Designing a minibinder against PTS galactitol transporter subunit IIB

The target is PTS galactitol transporter subunit IIB from the Terrabacteria group.

Target sequence: MKTIVVACGGGVATSQTCAVKLADLLEKNGISPSEFRIEAININSMPQYEKVADIYVSICGEGEKEFDLPTFNGVPFITGMGAEEELQKILEEFRK

Starting binder: SNAKLREAMAYMAVKLLDVYEEGPKSKKEIKKILKKEAKKKGISMKDFKEFLKEVAKNSDLEIFKEFAKFF

Every structure and binding outcome here comes from prediction, and none has been measured.

Should L17H, E21Y and E22D be made, recognition of the target is predicted to improve. On the binder's first helix, L17 only grazes target T14, whereas H17 packs against it and forms a hydrogen bond, plausibly because histidine offers the threonine hydroxyl a polar partner. Binder Y21 keeps the contact with target A13, and D22 just reaches target G11. All three changes carry forward, and none can claim the credit alone.

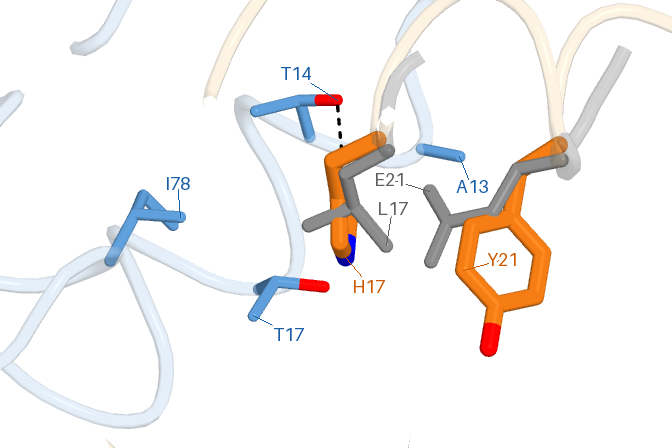
L17H and E21Y beside target A13, T14 and T17, with old side chains gray, new ones orange and target residues blue. In every panel, a dashed line is a polar contact in that particular model; the text goes by what most predictions agree on, which may be fewer bonds.

Applied to the best design so far, V14L and D60Y are predicted to be highly detrimental to binding. Binder L14 keeps valine's hydrophobic partners, target I59, V75 and I78, and also reaches target T14, so it may crowd the site. Binder Y60 trades a salt bridge with target K21 for packing on it and a hydrogen bond to the target's T17 backbone. Neither change is kept.

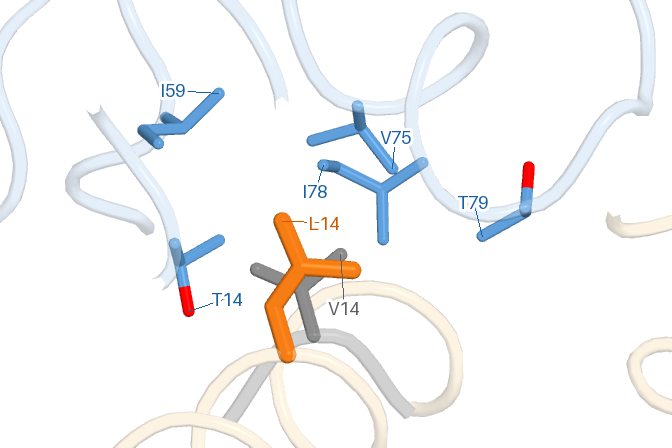
V14L among target T14, I59, V75 and I78.

Next are Y21R, D60P and F64L. Predicted call: much weaker binding. No reliable pose emerges, so only the old contacts offer clues. Proline cannot keep the salt bridge to target K21, and the aromatic rings resting on target A13 and I78 are both gone.

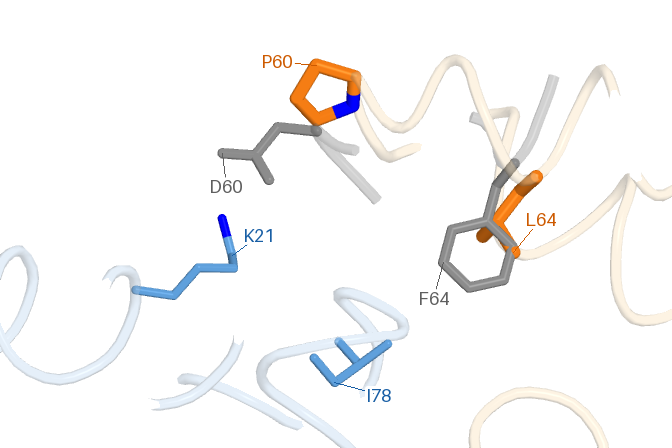
D60P and F64L laid onto the earlier pose, near target K21 and I78.

Following H17S, D22S and F64V, the binder is expected to bind far more weakly, and its placement is uncertain. Serine may be too short to reproduce histidine's hydrogen bond to target T14, and valine offers less surface than phenylalanine for covering target I78.

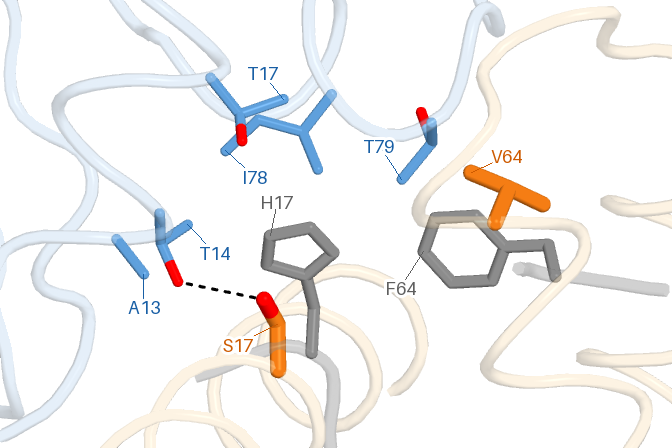
H17S and F64V with target T14, T17 and I78.

Should Y11G, F51S, V55L and S59E be made, predicted recognition deteriorates sharply. There is no trustworthy pose, but the first two changes remove rings that lie against target C60, G61, V75 and M81. S59E also puts a longer, charged side chain where serine donates a hydrogen bond to the target's I78 backbone.

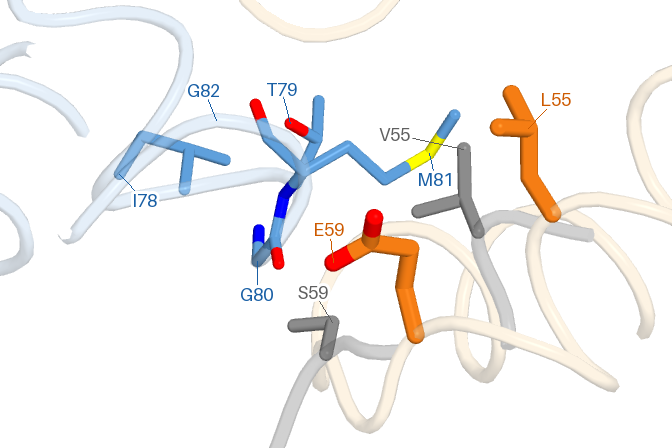
S59E and V55L laid onto the earlier pose, beside target I78, T79 and M81.

E54L and S59Q together are predicted to be roughly neutral for binding. Binder Q59 hydrogen-bonds to the backbone of target F77 and I78, but L54 leaves target M81, and binder D60 loses its salt bridge to target K21. Gains and losses may cancel, and the first candidate remains the best design so far.

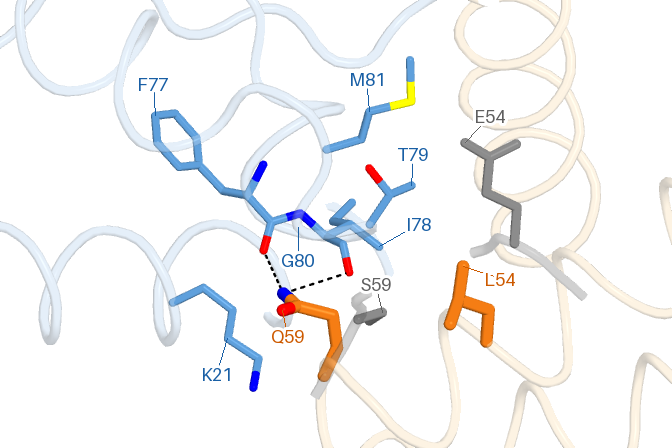
S59Q and E54L with target K21, F77, I78 and M81.

For Y21S and E54W, the predicted call is greatly reduced binding. Binder S21 only brushes target A13, while W54 still lies against target M81. Binder N58 loses that methionine and S59 loses its backbone hydrogen bond with target T79, which suggests that the bulky tryptophan may shift the third helix.

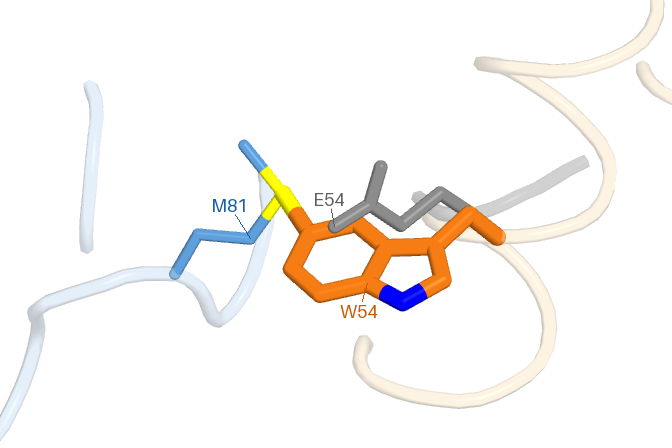
E54W next to target M81.

Following D18M and L34M, the modelled binder binds more strongly. Binder M18 gives up aspartate's hydrogen bonds to target T14 but still packs against target C8, G10 and T14, and binder H17 gains a hydrogen bond to target T17. Methionine probably suits this patch because it covers it without burying a charge. Binder position 34 has no steady target contact, though a contribution cannot be excluded. Both changes carry forward.

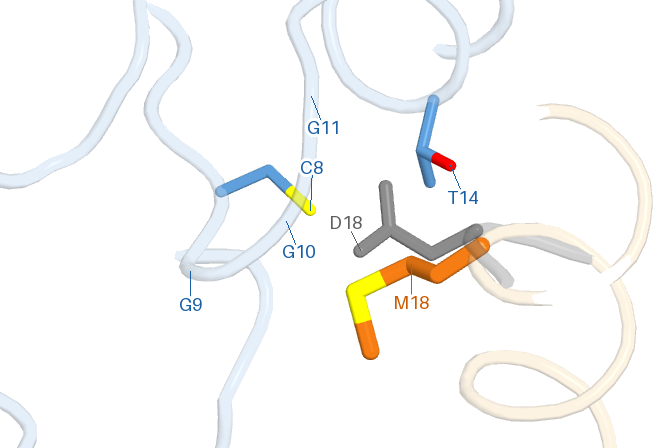
D18M beside target C8, G10 and T14.

Should Y11R, I30V, V55A and N58A be made, recognition is expected to improve. The changed binder residues actually touch less: R11 keeps target V75 but loses C60, the two alanines keep target T79 and G80 but lose M81, and V30 has no lasting contact. Binder D22, however, settles against target G10 and G11 and hydrogen-bonds to the target's A13 backbone. Smaller side chains on the third helix may let the binder reseat, even at the cost of the salt bridge to target K21. This becomes the best design so far.

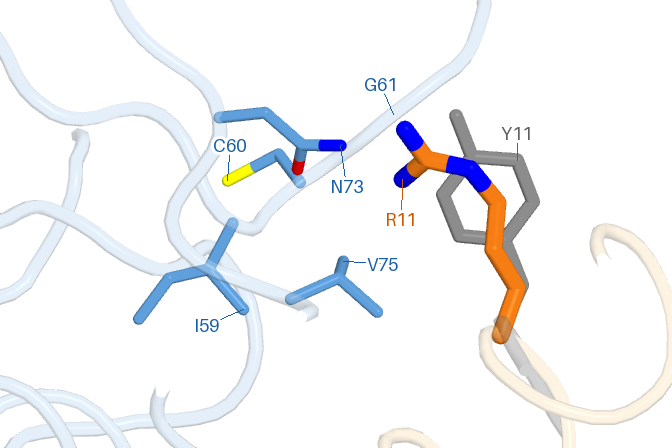
Y11R with target C60, G61 and V75.

Applied to this binder, D22T, A55G, S59T and F64L are predicted to be very harmful to binding, and no dependable pose results. Threonine lacks the carboxylate with which binder D22 can accept hydrogen bonds around target A13 and T14, and glycine may loosen the binder's third helix.

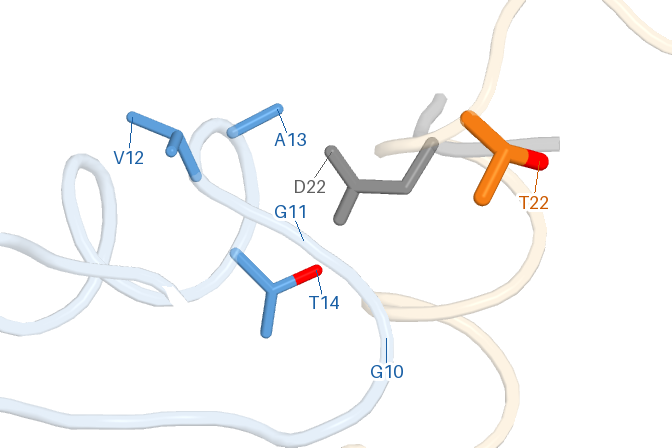
D22T laid onto the earlier pose, beside target G10, G11, A13 and T14.

Now take R6E, M18E, F51I and A58N. Predicted call: a large loss of binding. Binder E18 rests on target T14 instead of C8 and G10, and binder D22 loses its hydrogen bonds to target T14. Since binder I51 and N58 both reach target M81, the charge at position 18 is a likelier culprit, though E6 also gives up a faint contact with that methionine.

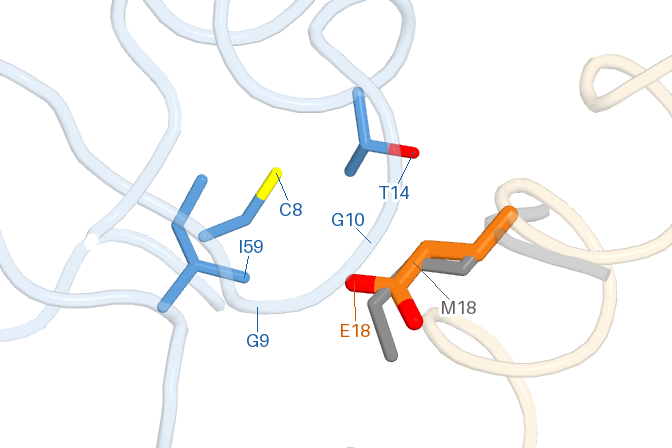
M18E near target C8, G10 and T14.

Following R11F, A13N, V14L and S59N, computed binding is far weaker, and the binder cannot be placed with confidence. V14L again appears in a much poorer candidate, hinting that the space by target V75 and I78 suits valine, but it is not tested alone.

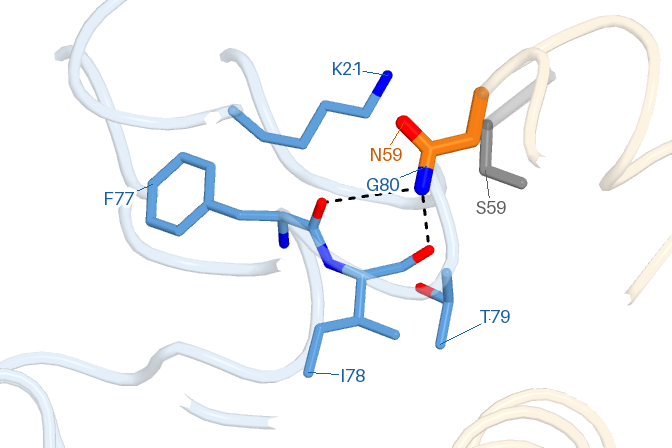
S59N with target K21, I78 and T79.

Should H17R, M18D and A55V be made, recognition is predicted to deteriorate badly. Binder R17 keeps a hydrogen bond to target T17 but loses T14. Binder D18 bonds to target T14 while leaving C8 and G10, and D22 slips off target G10 and G11. A new salt bridge from binder K41 to target E62 apparently cannot compensate.

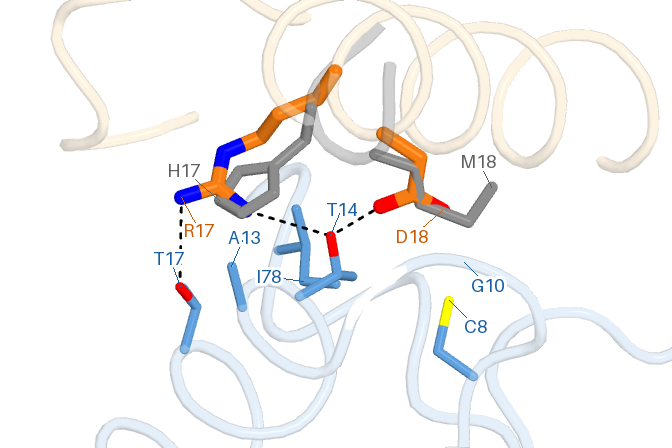
H17R and M18D among target C8, G10, T14 and T17.

A13D, D22I and F51Y are predicted to be strongly detrimental to binding, with no credible pose. Isoleucine's side chain cannot replace the hydrogen bonds of binder D22, and A13D introduces a charge close to target T79; either could be responsible.

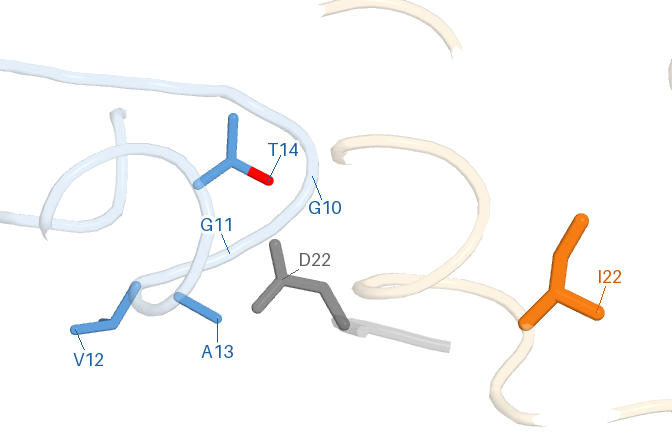
D22I laid onto the earlier pose, near target G10, G11, A13 and T14.

With M18H, D22W and S59Q, the predicted call is much reduced binding. The pose is unresolved. S59Q appeared in a neutral candidate earlier, so suspicion falls on the first helix, particularly on a large tryptophan replacing the aspartate nestled against target G10 and G11.

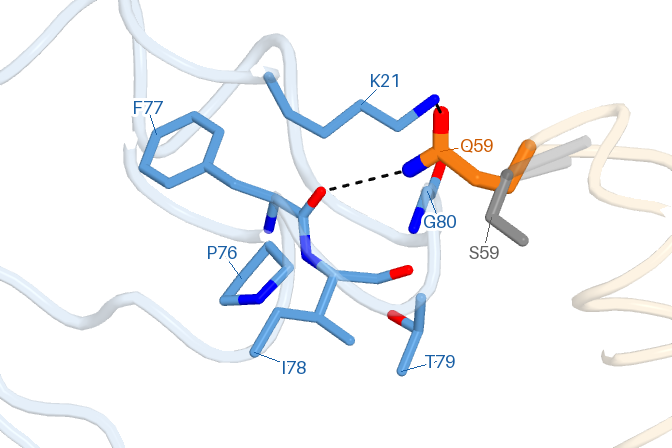
S59Q beside target K21, F77, I78 and T79.

Following R11Y, H17K, A55V and A58N, the binder is expected to bind much more weakly. With three starting residues restored, binder S59 regains its hydrogen bonds to target I78 and T79, and D60 its salt bridge to target K21. Yet binder K17 only skims target T14 and T17, and M18 and D22 both leave target G10. The first helix's contacts seem to matter more than those recovered.

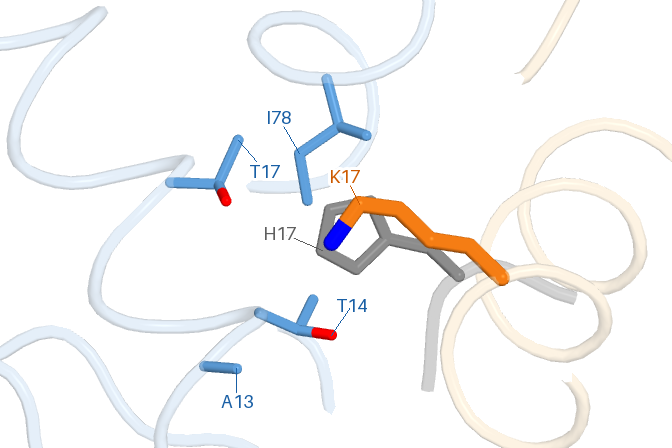
H17K with target T14 and T17.

Should R6I, H17Q and A55G be made, predicted recognition falls steeply. Glutamine can form hydrogen bonds but may not match the packing of histidine's ring on target T14 and T17, and glycine removes the methyl group resting on target T79. Without a reliable pose, contacts cannot settle the cause.

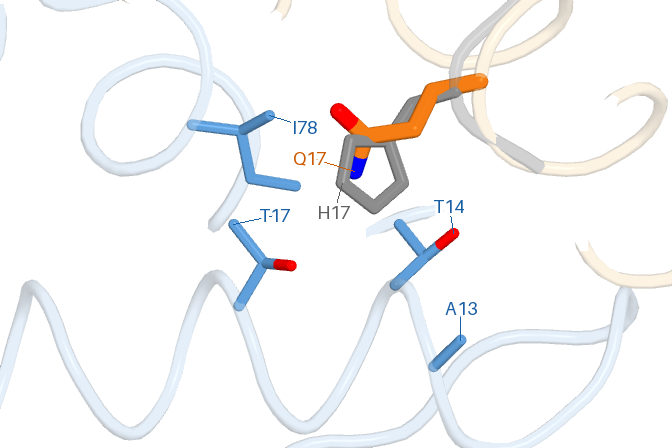
H17Q near target T14, T17 and I78.

Applied to the best design so far, E7K, R11Y, H17M and A58N are predicted to be very detrimental to binding. Binder M17 lies against target T17 and I78 but makes none of histidine's hydrogen bonds, and binder D22 loses its bonds to the backbone of target A13 and T14. Binder Y11 touches target G61 rather than V75. Hydrophobic packing alone seems a poor substitute at position 17.

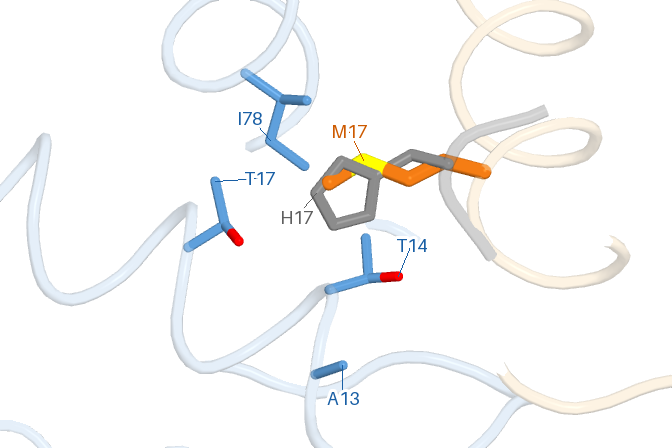
H17M beside target T14, T17 and I78.

The best design overall is the ninth candidate, carrying Y11R, L17H, D18M, E21Y, E22D, I30V, L34M, V55A and N58A. It is predicted to bind far better than the starting binder, with a confidently modelled interface.

Final sequence: SNAKLREAMARMAVKLHMVYYDGPKSKKEVKKIMKKEAKKKGISMKDFKEFLKEAAKASDLEIFKEFAKFF

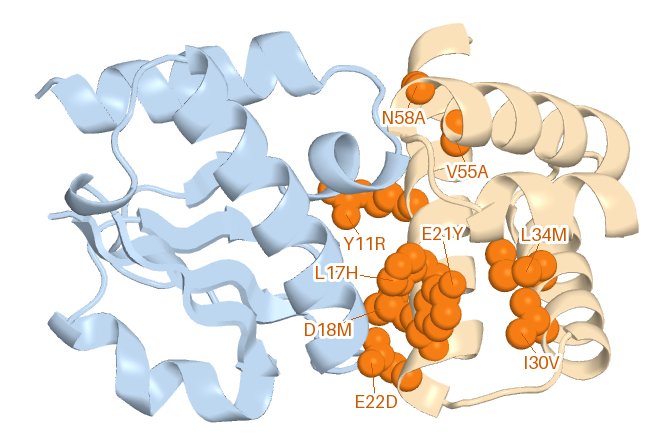
The whole final complex, with the target pale blue, the binder pale orange and side chains that differ from the start as orange spheres.

The predictions favor a binder whose first helix fits closely against the target from C8 to T17. That means histidine at binder position 17 to hydrogen-bond with target T14 and T17, methionine at 18 to cover target C8 and G10, and aspartate at 22 to meet the backbone of target A13 and T14. Around these, binder R11 and V14 rest on target V75; binder V14, L61 and F64 enclose target I78; and binder F51 and E54 lie against target M81. Small residues at binder positions 55, 58 and 59 suit the surface at target T79 and G80, while the salt bridge to target K21 appears dispensable.

Because the changes come in groups, each single-position preference is an inference. With that caution, the predictions argue against replacing binder H17 or D22, putting an acid at 18, enlarging V14, shrinking F64 or placing glycine at 55.